Design review of a minibinder against an Acidiplasma primase/polymerase

The starting design is a 68-residue, three-helix minibinder. Its target is the DNA primase/polymerase bifunctional N-terminal domain-containing protein from Acidiplasma, possibly a single domain of it.

Starting design: MITEDEVLDLLLDLEDALNLVIFMLREILRDARRNGEVDVEALEEVIRLAEEFRRRRRERERRERRRR

Target: MALNINKEYYTRIFPENIPEELKSIDHWVNWRIIEIKGKITKPPIKPDGKFASVDDKGTWSDFDTVLDSARKNHFGIGFVLTNDYIGLDLDHVIDNKNIMEWAQNILKWDTYFEKSPSGTGIRGIIKGDIPKWFVNRKFEGESRFEMWKNQRYVTITGDVIKNTRINFIDLEESLKNIKYKYT

A model of the two together, with the target as the first chain:
Amino acid sequence: MALNINKEYYTRIFPENIPEELKSIDHWVNWRIIEIKGKITKPPIKPDGKFASVDDKGTWSDFDTVLDSARKNHFGIGFVLTNDYIGLDLDHVIDNKNIMEWAQNILKWDTYFEKSPSGTGIRGIIKGDIPKWFVNRKFEGESRFEMWKNQRYVTITGDVIKNTRINFIDLEESLKNIKYKYT
Amino acid sequence: MITEDEVLDLLLDLEDALNLVIFMLREILRDARRNGEVDVEALEEVIRLAEEFRRRRRERERRERRRR
């Protein structure tokens, strides 16, 4: 299956599946993919296409505005994290529809999860506190488990795996039961 | 996806350029923390991009003064 992340992933937004509590918070940005010297990145942008900043609330918008711009301009949408939510990134955990065991265990958490734009990862959103001992790094092979609570935006499509609600997860307890391997 | 030259055409003012530069620096810093080493080439590219923006902005200002 061809990867056309400029057109396929962020023009396929399923707003009905996006948690309603996020839609009422004016912390939304668009995004687009740029390439500089062969490196691809996804900077946040305003609905008019100028660059936004995750540190400047004046560059953020309401949900309807970013959704309208995404549809008109083939932009993505995303949500800026400001300590009220934790974004979960389970990168490179899906291979030929198989989900790695440690990622399957995290998917058991009762919160919102969606498929990543590339189809090889999973994104989640929770309420909670990141344990002080937790470090973002590689797990098994090329897979990564990362958690972010600020100074970052998370891409959102509504391509839901489970739930449409965001719940509190006790990470100190829940992570004790996850067996994973470093590579 | 848009190219570097197209990005430079989109950078219309100082605040817009600053937002992109800050984003790129945050990505480099994040990667450095994950990997334990700084990607010097990536840093050099941010500097070069900022210098090219400054060059294009000065040329635009010169053209605007000539049109008085």

The binder's N-terminus pairs with the target strand at I33 and E35 through backbone hydrogen bonds. Binder V7, L11, D16, N19 and L20 gather around target F51, while binder F23 lies against target T41 to P44. The far end of helix 2 reaches target R144, E146, W148 and R152, and helix 3 passes target K37. Every structure and outcome here is computed, not measured.

Each mutant is compared with its parent, the best design so far, and its substitutions carry forward only where stated.

1. E15K+L20M. Binder E15 sits near the like-charged target D56, and L20 packs against target P43 and F51. The mutant is predicted to bind more weakly. K15 forms a salt bridge with D56, but M20 loses P43, binder V7 leaves F51, and binder E4 loses its backbone bond to target E35. These losses may outweigh the better charge match.

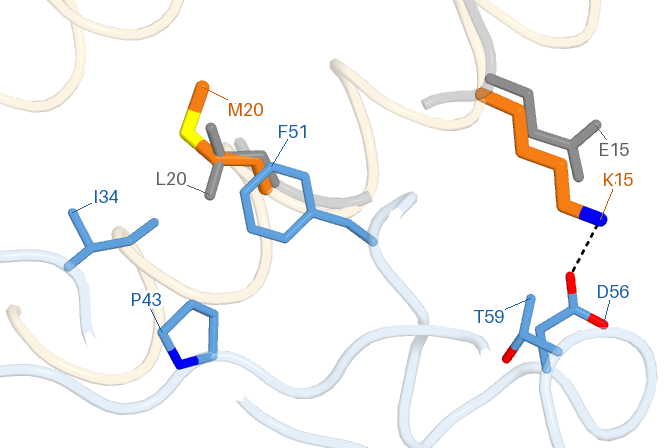
E15K+L20M near target P43, F51 and D56, with old side chains gray, new ones orange and target residues blue. These views use one predicted model apiece and draw its polar contacts as dashes; some don't hold up in repeat predictions, and the text doesn't count them.

2. M1E+D39T. Binder M1 rests on target I33, I34, E35 and I40, and D39 forms a salt bridge with target K39. The result is a predicted loss. E1 retains only I33, and T39 makes no lasting contact. Either reduced nonpolar packing or the missing bridge could be responsible.

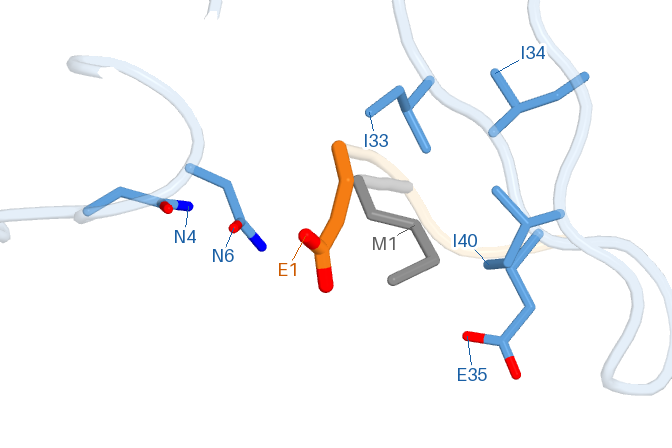
M1E beside target I33, I34, E35 and I40.

3. R30D. Binder R30, in helix 2, lies against target W148 and the like-charged R152. The substitution is predicted to improve binding, and this mutant becomes the parent. D30 keeps W148 and forms a salt bridge with R152, while binder E27 gains a hydrogen bond to target T41. Turning repulsion into attraction is the likely reason.

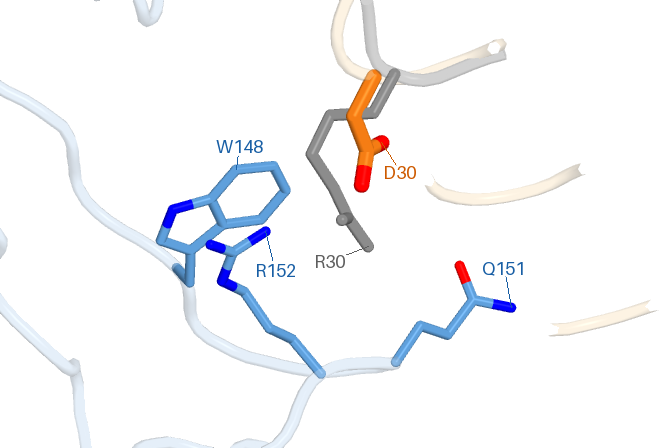
R30D with target W148, Q151 and R152.

4. A42N. Binder A42, in helix 3, only grazes target K39. Predicted binding is essentially unchanged. N42 packs against K39 and hydrogen-bonds to it, but a bond to a flexible lysine may offer little over bonds to water.

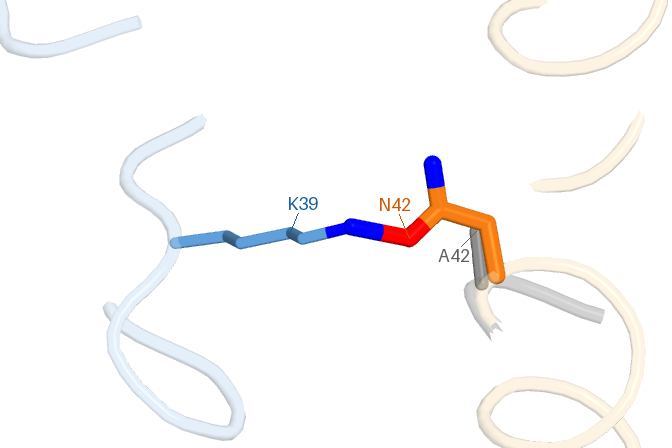
A42N next to target K39.

5. M1Y. Binder M1 covers target I33, I34, E35 and I40. The mutant is predicted to bind about as tightly as the parent. Y1 keeps I33 and E35 and hydrogen-bonds to the latter, perhaps offsetting the packing it gives up.

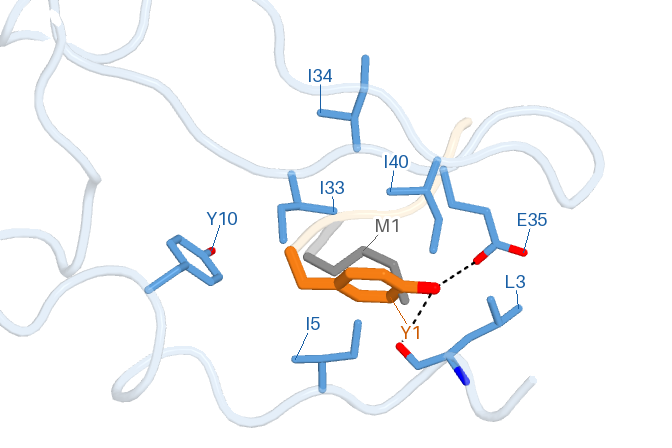
M1Y among target I33, I34, E35 and I40.

6. T3I+D16Y. Binder T3 brushes target E35, while D16, early in helix 2, contacts target K50 and hydrogen-bonds to the F51 backbone. A large predicted loss follows. The mutant cannot be placed reliably on the target, so its contacts are unknown. A bulky tyrosine plausibly disrupts the backbone bond, although T3I may contribute.

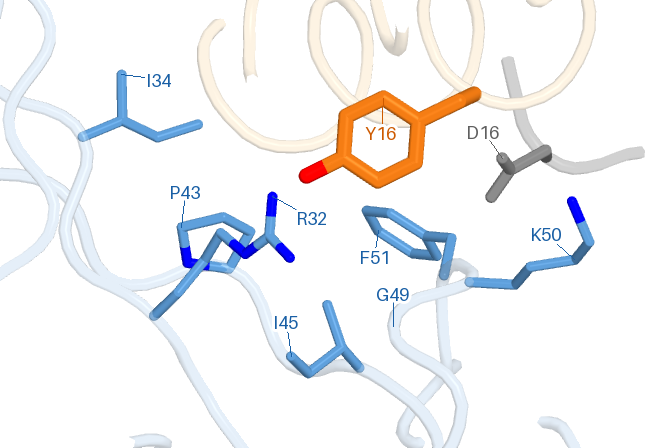
D16Y with target P43, K50 and F51.

7. R26K+D39V. Binder R26, in helix 2, pairs with target D55 and touches Q151, and the loop residue D39 pairs with target K39. Together the substitutions are predicted to impair binding. K26 holds D55 but not Q151, V39 loses the salt bridge, and binder F23 slips off target T41. The missing K39 bridge, shared with mutant 2, is a plausible but unisolated cause.

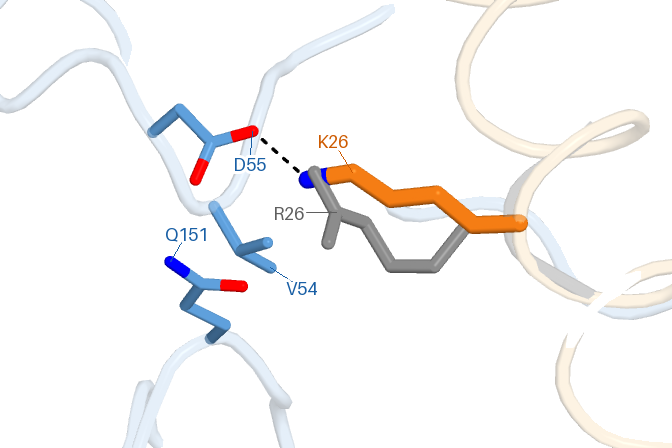
R26K near target V54, D55 and Q151.

8. L10Q+L12D. Binder L10, in helix 1, scarcely reaches target R32, and L12, in the following loop, has no stable partner. This mutant is predicted to bind more tightly, and both substitutions carry forward. Q10 hydrogen-bonds to R32, and D12 forms a salt bridge with target K50. Polar groups probably suit these basic residues better than leucines do, though their separate shares are unknown.

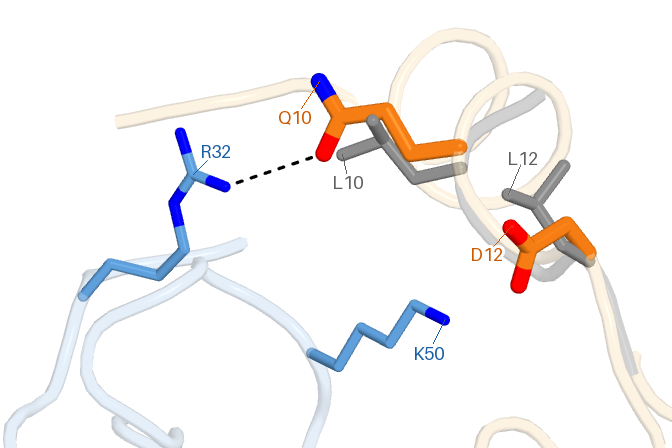
L10Q+L12D with target R32 and K50.

9. L20M+R48D. Binder L20 contacts target F51, and R48, in helix 3, lightly touches target I36 and K37. The prediction is for weaker binding. M20 adds target P43, and binder D16 and R26 gain packing, but D48 has no steady partner. Binder M1 and I2 lose their hold on target I33, and I2 also leaves target R32, suggesting that a loosened N-terminus costs more than the new packing returns.

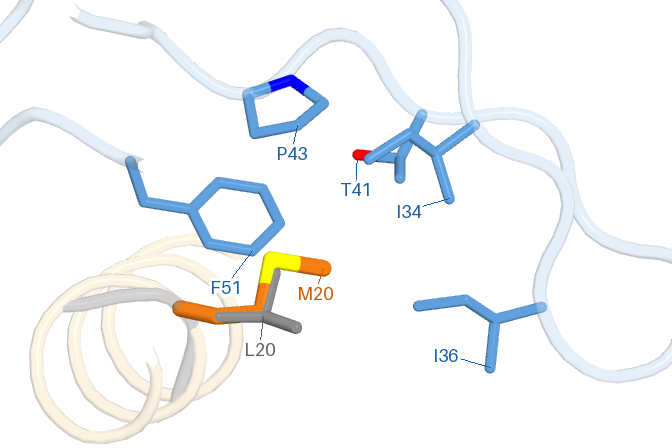
L20M amid target I34, I36, P43 and F51.

10. L20I+D31L. In helix 2, binder L20 sits on target F51 and D31 skims target K39. The pair is predicted to impair binding severely. I20 reaches target P43 as well as F51, L31 makes no stable contact, and binder D12 gains a salt bridge with target K46. The N-terminus loses the same contacts as in mutant 9, but the contacts do not explain why this loss is larger.

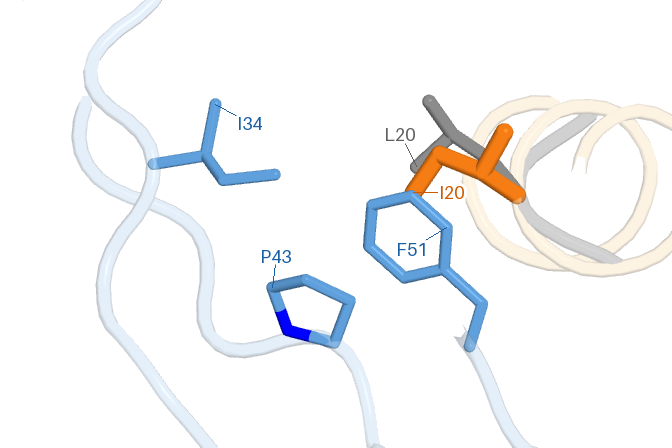
L20I beside target I34, P43 and F51.

11. M24L+E45D. Binder M24, in helix 2, packs against target I36, and E45, in helix 3, against target K37. The outcome is a predicted gain, making this the new parent. L24 only grazes target I36 and T41, and D45 keeps K37. Elsewhere, binder M1 picks up target I40, and binder E4 packs against K37 and hydrogen-bonds to its backbone. The shorter side chains may let the N-terminus settle closer, but neither can be credited alone.

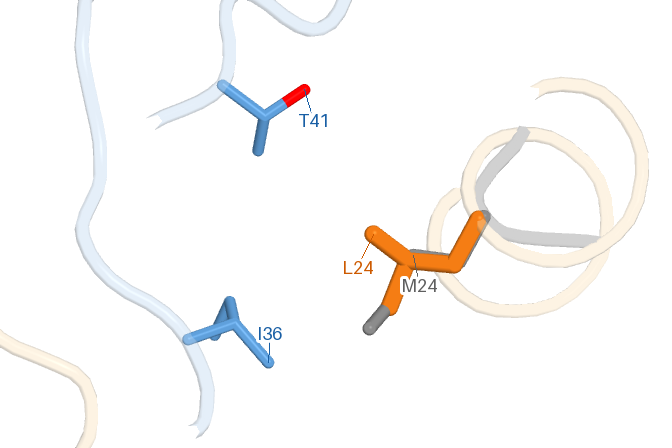
M24L with target I36 and T41.

12. E27Q. Binder E27, in helix 2, hydrogen-bonds to target T41. Predicted binding stays about level. Q27 keeps the bond, suggesting that it needs no charge. Binder R34 gains packing against target R144, while binder D12 loses its bridge to target K50.

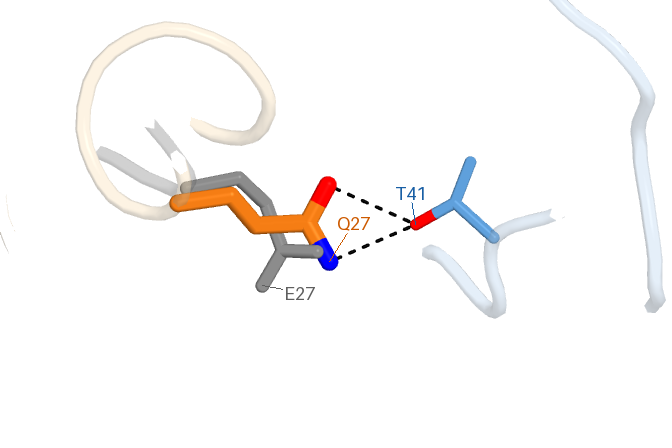
E27Q next to target T41.

13. M1P+R34Q. Binder M1 touches target I33, I34 and I40, while R34, late in helix 2, pairs with target E146 close to the positive R144 and R152. Little change is predicted. P1 preserves the packing, and Q34 touches target N136 and hydrogen-bonds to R144. Relief from repulsion may balance the lost salt bridge.

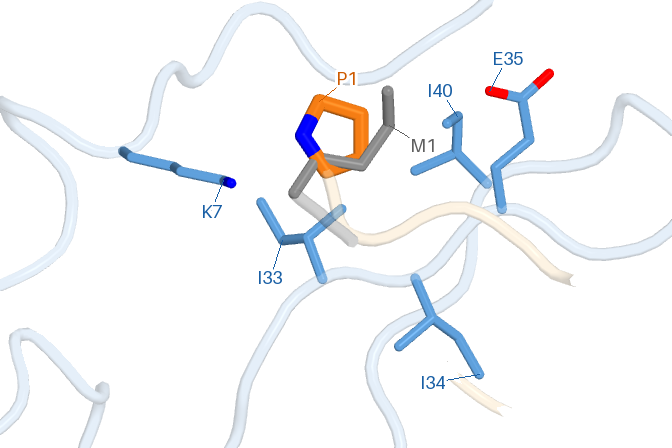
M1P near target I33, I34 and I40.

14. R34Y. Binder R34 again starts between attraction to target E146 and repulsion from R144 and R152. The substitution is predicted to be about neutral. Y34 spreads over target N136, R137, K138, R144 and E146 and makes a backbone hydrogen bond with K138. The broader contact may merely compensate for the bridge it replaces.

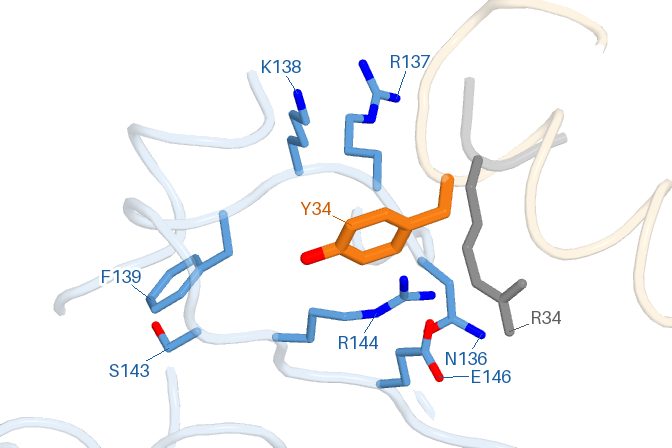
R34Y among target N136, R137, K138, R144 and E146.

15. D16Y+N19D. Binder D16 and N19 both hydrogen-bond to the target F51 backbone, with D16 also touching target K50, and N19 target F51 and A52. The mutant is predicted to bind far more weakly. No dependable bound arrangement emerges. The resemblance to mutant 6 points toward D16Y, though it is never tested alone and N19D also removes a hydrogen-bond donor.

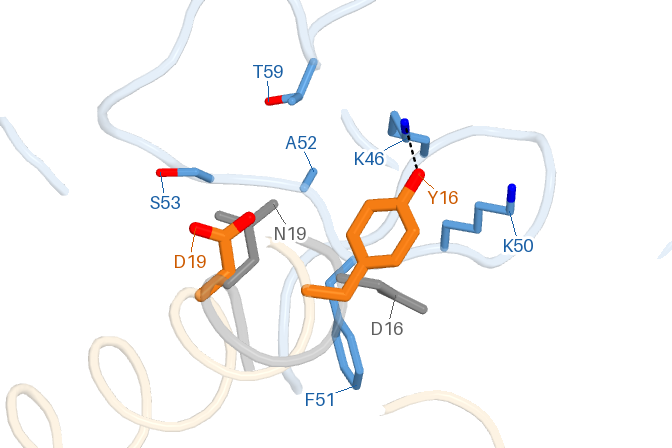
D16Y+N19D with target K50, F51 and A52.

16. N35D. Binder N35, at the end of helix 2, has no regular contact with the target. There is no clear predicted gain or loss. D35 is equally unengaged, which probably explains the tolerance, although binder R48 now approaches the like-charged target K37.

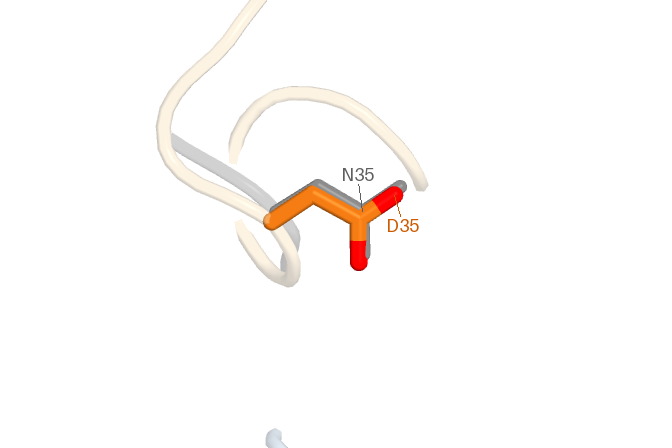
N35D, with no target residue close enough to be drawn.

17. D16N+L20F. Binder D16 contacts target K50 and the F51 backbone, and L20 leans on F51. The combination gives a predicted loss. N16 keeps the aspartate's contacts and F20 adds target I34, I36 and P43, but binder E4 loses its packing, hydrogen bond and salt bridge with target K37. The larger ring may displace helix 1, and removing a negative charge beside K50 could also matter.

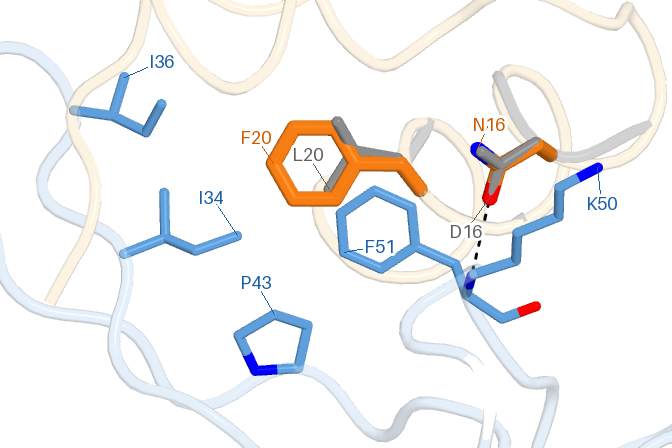
D16N+L20F amid target I34, I36, P43, K50 and F51.

18. N35D+R58K. Neither binder N35 nor R58, in helix 3, steadily touches the target. Predicted binding is much like the parent's. D35 and K58 also find no partners, consistent with both lying outside the interface.

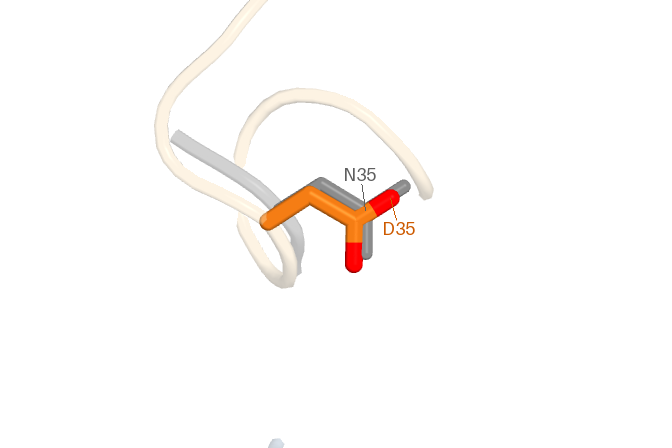
N35D in the double mutant, with no target residue near enough to show.

The best design is mutant 11, which carries L10Q+L12D+M24L+R30D+E45D relative to the start. It is predicted to bind far more tightly than the starting design, and its interface is modelled with confidence.

Final design: MITEDEVLDQLDDLEDALNLVIFLLREILDDARRNGEVDVEALEDVIRLAEEFRRRRRERERRERRRR

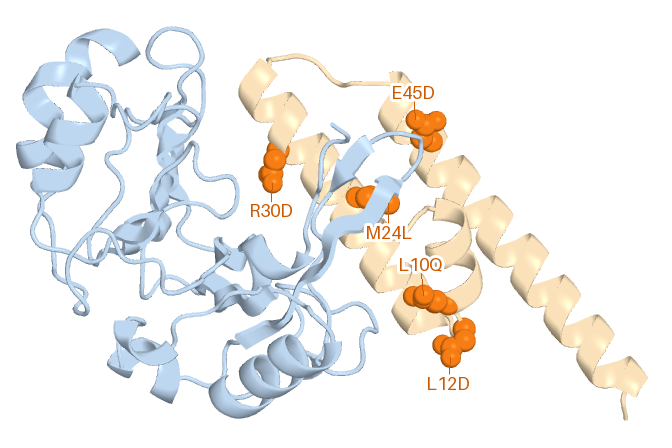
The whole final complex, with the target pale blue, the binder pale orange and side chains that differ from the start as orange spheres.

The predictions favor a binder that holds the target's I33 to K37 stretch and surrounds target F51. Binder I2 and E4 supply the backbone pairing, nonpolar V7, L11 and L20 cover F51, and the small polar D16 and N19 bond to its backbone. Aromatic binder F23 lies along target T41 to P44.

Around this core, they favor acidic or polar partners for the target's basic residues. Aspartate at binder position 30, facing target R152, has the clearest support. Binder Q10 facing R32, D12 facing K50 and D39 facing K39 are supported only by double mutants, as is the compact pair L24 and D45. Binder positions 27, 34, 35, 42 and 58 tolerate the substitutions tried, and position 1 accepts tyrosine or proline.

The predictions argue against arginine at binder position 30 and, less directly, against tyrosine at 16, removing the acid at 39, or replacing L20. Added local contacts are a poor guide on their own: every mutant that replaces L20 also loses contacts near the binder's N-terminus and is predicted to bind more weakly.